Student: How does a binder grip a site where aromatic and aliphatic side chains on strands lie beside charged, polar loops? The target is a HicA family toxin of a type II toxin-antitoxin system, from Bacillales.

Its sequence is: MSKKYKLYQDLKNRKKGRSYDELVSLLRKYGFRVDESKGKGSHCPVVHEKYSDLYWTLSRKKPMGVYHVKKVVKLVEEVLDRE

The starting minibinder, 94 residues long, is: HKVSFSALQGLAMLVTDMVAASIKEQGMSESHPHYDDVLDLAFQRVMKRLMKYFQANITNEEYEANRDEVLARIAAKSKDLFDREVAEEIKKYQ

Tutor: It has to cover nonpolar surface while giving nearby polar groups partners or access to water. The structures and effects we discuss are model predictions, plausible but untested by experiment.

Student: What does F43K do, in the binder's second helix?

Tutor: Predicted affinity is far lower. F43 lies against the target's Y55, W56 and T57, and with lysine the candidate has no reliable placement. A charge probably suits that aromatic patch poorly.

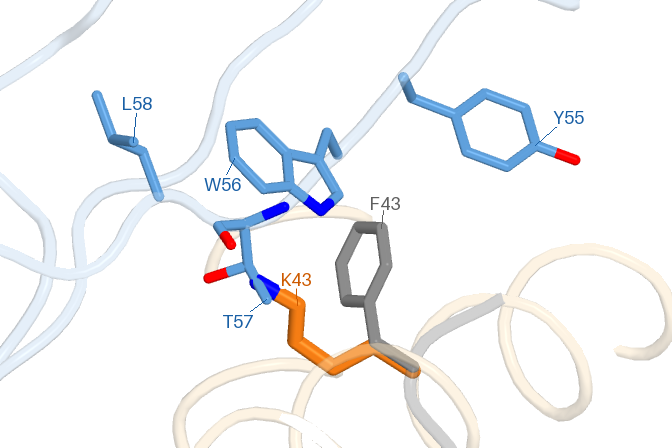
F43K laid onto the earlier pose near target Y55, W56 and T57, with the old side chain gray, the new orange and target residues blue. The close-ups each come from a single predicted structure, whose polar contacts are dashed; the text counts only contacts that most of the models share.

Student: And L8N+M13E, in the first helix?

Tutor: The pair is expected to hurt. N8 keeps leucine's contact with target V47 and swaps packing on S52 for a hydrogen bond to its backbone. E13 rests on target K38, as methionine does, and binder Q9 gains contact with V47. Neither edit can be blamed separately.

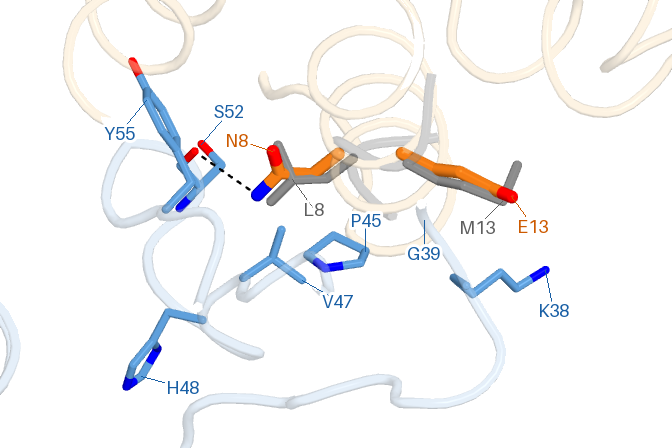
L8N+M13E near target K38, V47 and S52.

Student: What about D17G?

Tutor: Predicted affinity is about the same. This first-helix aspartate only grazes target G39 and K40, and glycine makes no lasting contact. The start remains the incumbent, our best design so far.

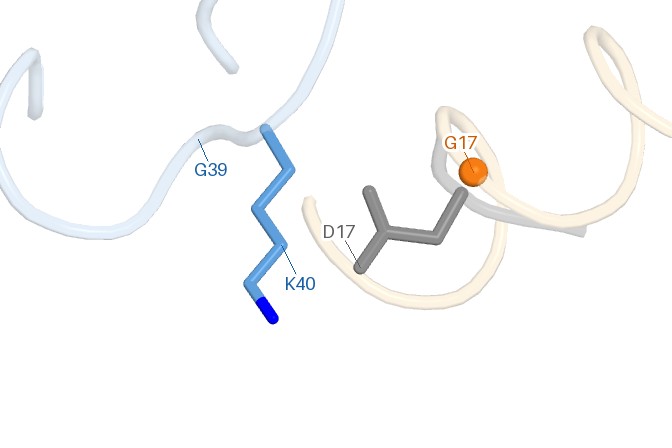
D17G beside target G39 and K40.

Student: How does M13R fare?

Tutor: It is expected to help greatly, and this candidate becomes the incumbent. Where methionine leans on target K38, arginine forms a salt bridge with D35, hydrogen-bonds to the backbone of D35, S37 and H43, and lies against P45. Its long, positive side chain, rich in hydrogen-bond donors, seems well matched to those oxygens.

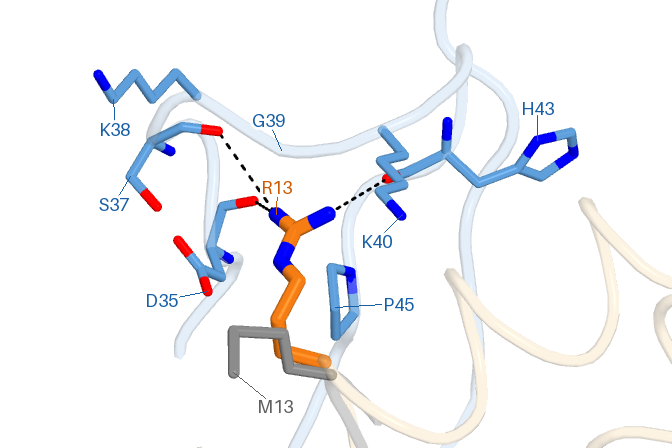
M13R among target D35, S37, K38, H43 and P45.

Student: With R13 in place, what does M47E do?

Tutor: Predicted affinity is much lower. M47, in the second helix, covers target Y55, while the glutamate candidate finds no convincing binding position. Stripping water from a carboxylate beside that ring is probably costly.

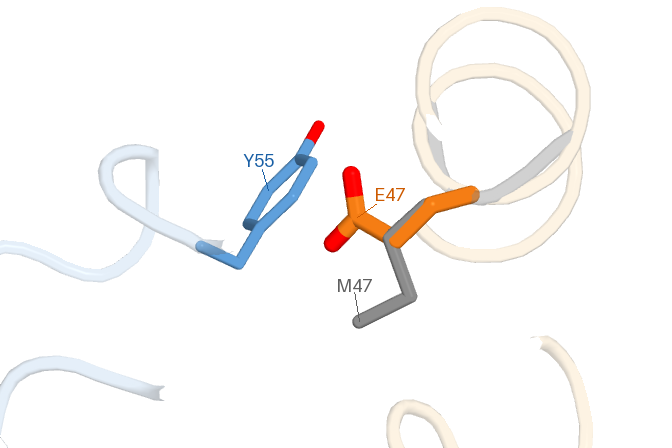
M47E laid onto the earlier pose beside target Y55.

Student: And A12P+T16F?

Tutor: Together they are expected to hurt badly. A12 brushes target P45 and V47, while T16 touches target H43, P45 and T57 and hydrogen-bonds to the last. The candidate's placement is uncertain. Proline may distort the first helix, or phenylalanine may fit poorly.

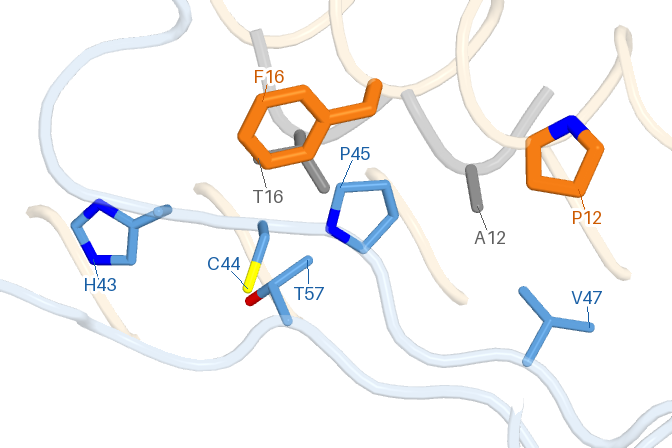
A12P+T16F near target H43, P45, V47 and T57.

Student: What about A12R alone?

Tutor: Predicted affinity is again far lower, with no dependable pose. Alanine's light contact with target P45 and V47 may mark a tight space needing a small, helix-friendly residue, which would fit the proline result too.

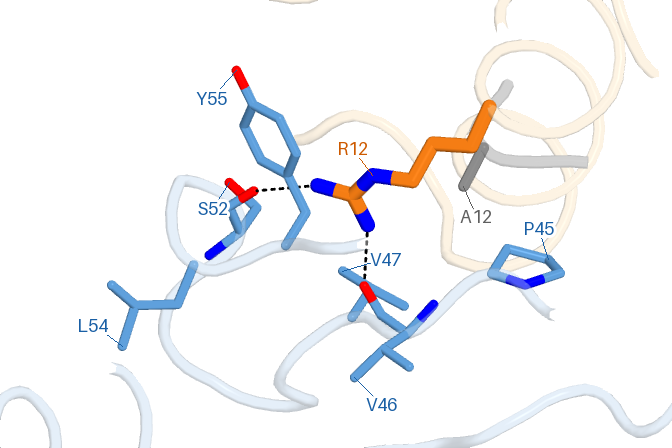
A12R near target P45, V47 and Y55.

Student: Does D17N matter?

Tutor: It is expected to hurt. Neither residue holds a steady target contact here, but binder R13 loses its hydrogen bond to the backbone of target D35. The effect may be indirect, since the neutral glycine edit comes in a design lacking R13.

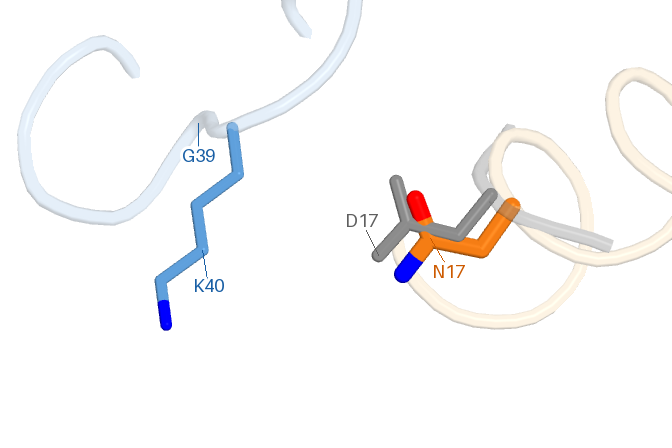
D17N beside target G39 and K40.

Student: In the second helix, what comes of D40L?

Tutor: Lower predicted affinity. Aspartate hydrogen-bonds to target W56 and Y67 and pairs with the charge of K71, whereas leucine simply rests on W56. Binder Q44 also gains W56, but binder T16 and L39 stop packing against target T57, and binder D36 loses its bond to target H68. Leucine's bulk may unsettle its neighbours.

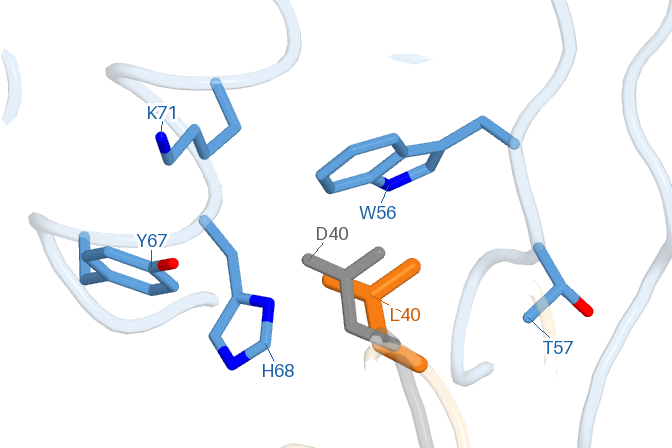
D40L near target W56, Y67 and K71.

Student: And Y35N, in the same helix?

Tutor: That is expected to hurt severely. Tyrosine lies against target H43, and asparagine has no stable contact, probably being too short. A new backbone hydrogen bond from binder K48 to target Y55 does not compensate.

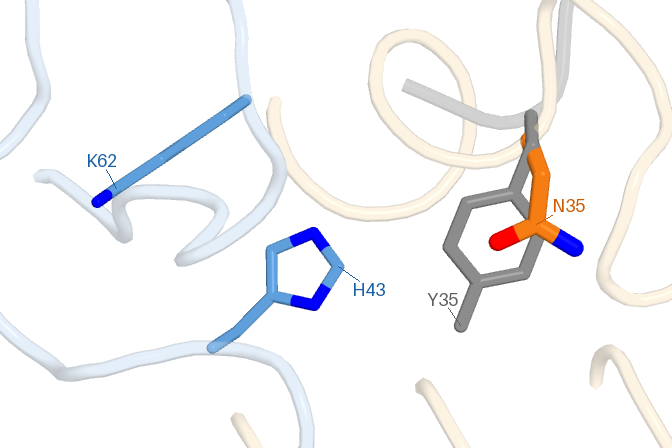
Y35N near target H43 and K62.

Student: How does F43M compare with the incumbent?

Tutor: Its predicted affinity is lower. Methionine retains target Y55 and W56 but loses T57. Alongside the larger penalty for lysine, this suggests that nonpolar character matters and a broad ring covers the patch better.

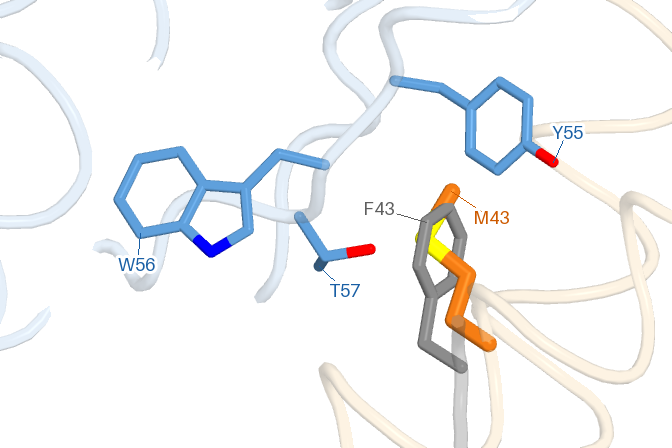
F43M against target Y55, W56 and T57.

Student: What happens with D40T?

Tutor: Predicted affinity is higher, so T40 joins R13 in the incumbent. Threonine trades aspartate's hydrogen bonds and salt bridge for packing against target W56, and binder M51 picks up target S52. Binder T16 and L39 lose their packing on target T57, and binder Q44 its bond to the target's Y55 backbone. Leucine makes a similar trade, so contacts alone don't explain the gain. A compact side chain may just fit better.

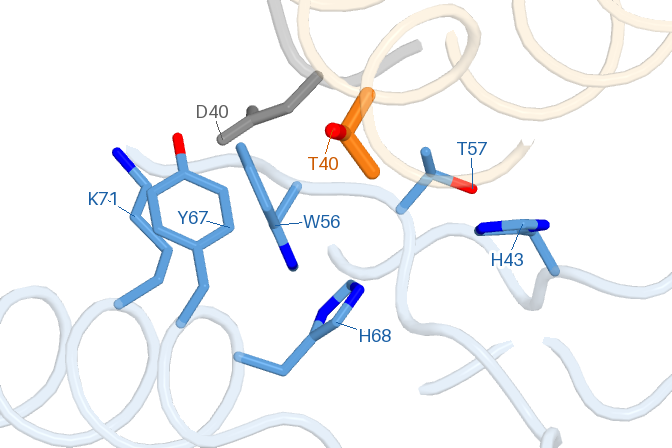
D40T near target W56, Y67 and K71.

Student: And L8A+L41A, an edit in each of those helices?

Tutor: The pair is expected to help, and both are carried forward. A8 only skims target V47 and S52, which leucine presses against, and A41 gives up a faint contact with target Y67. Binder M51 leaves S52, but binder K2 now hydrogen-bonds to the backbone of target K50, and the backbone of binder V3 to S52. Trimming may let the binder's N-terminus settle closer, though neither edit is isolated.

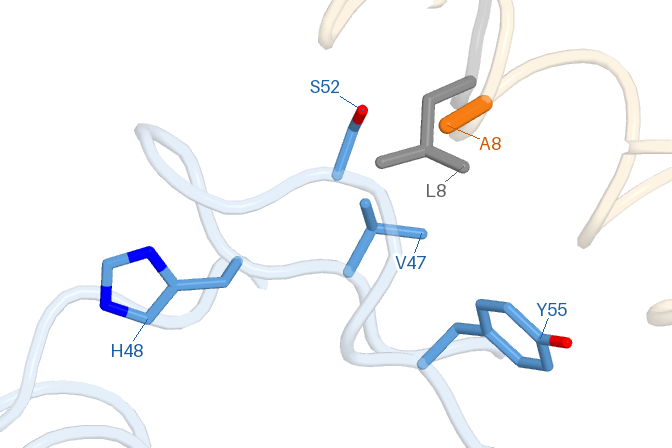
L8A near target V47 and S52.

Student: What does F5P do, early in the first helix?

Tutor: It is expected to make little difference. Phenylalanine touches target R33, V47, H48 and E49, while proline meets E49, K50 and S52. Binder A8 and Q9 take up V47, perhaps offsetting the lost ring. The incumbent keeps F5.

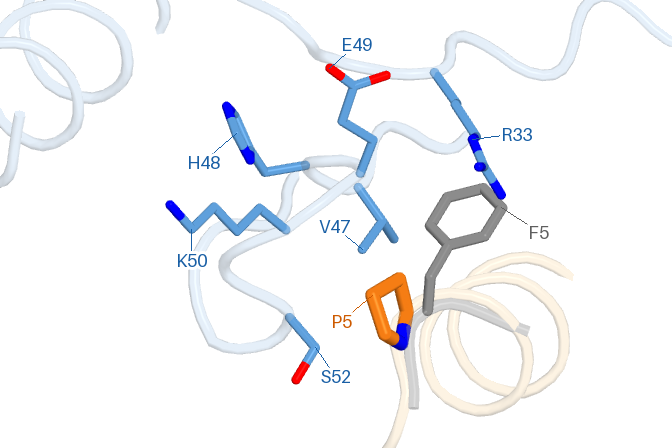
F5P near target R33, V47, E49, K50 and S52.

Student: And Y35R?

Tutor: Predicted affinity is essentially unchanged, so Y35 stays. Packing against target H43 gives way to a hydrogen bond with S42. Unlike asparagine, both tyrosine and arginine seem long enough to reach the target.

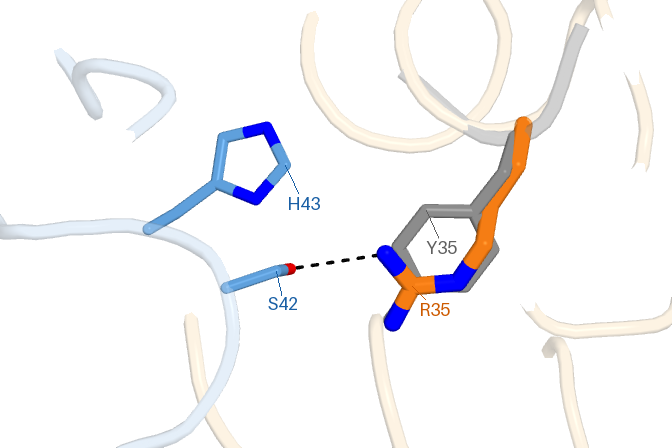
Y35R beside target S42 and H43.

Student: How about T40Y?

Tutor: This edit is expected to hurt. Beyond threonine's contact with target W56, tyrosine reaches H43, T57 and H68 and bonds to the S59 backbone. Yet binder D36 loses its hold on target H68, and binder T16 leaves target P45. As with leucine, bulk here seems to come at the neighbours' expense.

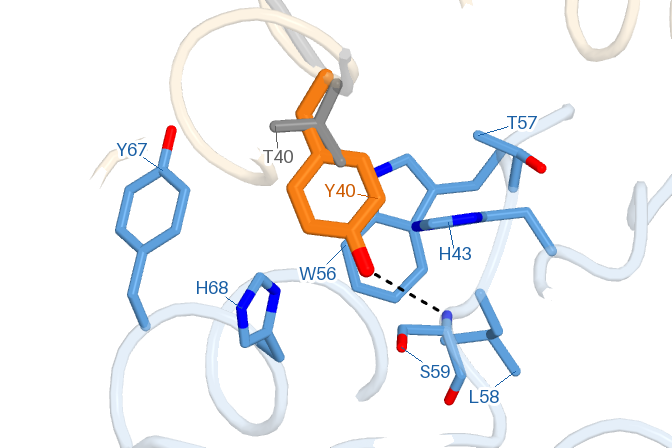
T40Y among target H43, W56, T57, S59 and H68.

Student: What is the effect of T16Y?

Tutor: Predicted affinity holds level, and T16 stays. Both residues touch target H43 and P45, but tyrosine replaces the T57 hydrogen bond with bonds to S42 and the backbone of S42 and H43. Binder Q44 and K48 gain target Y55 as binder F43 loses it, binder M51 regains target S52, and binder F5 leaves target H48. Since a ring is tolerated here, proline is the likelier culprit in A12P+T16F.

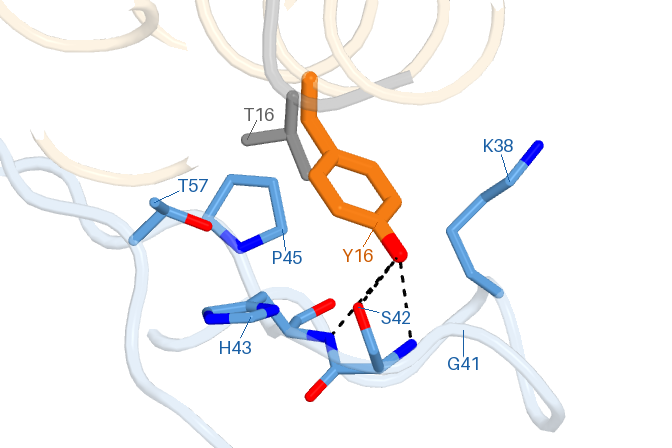
T16Y near target S42, H43, P45 and T57.

Student: And D36Y+L39S, in the second helix?

Tutor: Predicted affinity is lower. Y36 lies against target L58, S59 and H68 but lacks aspartate's hydrogen bonds to H43 and H68. S39 bonds to target H43 in place of leucine's packing, and the backbone of binder K48 bonds to target Y55. Either edit could be responsible.

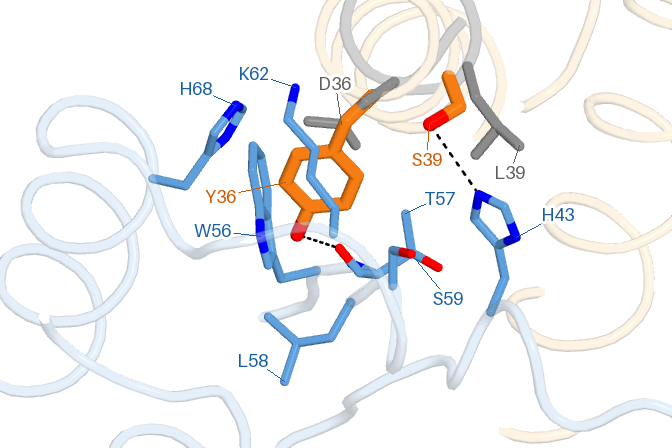
D36Y+L39S near target H43, L58, S59 and H68.

Student: Which candidate is best overall?

Tutor: The one with L8A+M13R+D40T+L41A. Its predicted affinity is far higher than the start's, and its interface is modelled with confidence.

Its sequence is: HKVSFSAAQGLARLVTDMVAASIKEQGMSESHPHYDDVLTAAFQRVMKRLMKYFQANITNEEYEANRDEVLARIAAKSKDLFDREVAEEIKKYQ

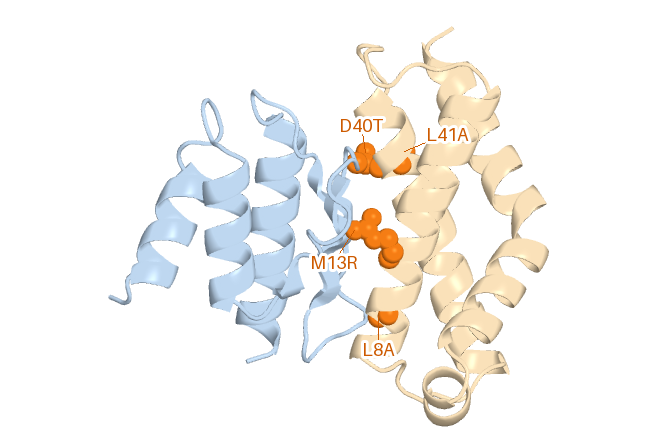
The final complex, with the target pale blue, the binder pale orange and side chains differing from the start as orange spheres.

Student: So what does this target want from a binder?

Tutor: The predictions favor arginine at binder position 13, facing target D35 and nearby backbone, with phenylalanine at 43 and methionine at 47 covering the strand around target Y55. Elsewhere on the binder, they favor compact threonine at 40, alanine at 12 and a long side chain at 35. D36 and L39, beside target H43, are best kept as a pair, as are the alanines at 8 and 41. D17, which forms a salt bridge with target K38 in the final model, is also worth keeping, while positions 5 and 16 allow some variation.

The things to avoid are lysine at 43 or glutamate at 47 against the aromatic patch, arginine or probably proline at 12, a short side chain at 35, and bulk at 40, even when it adds contacts.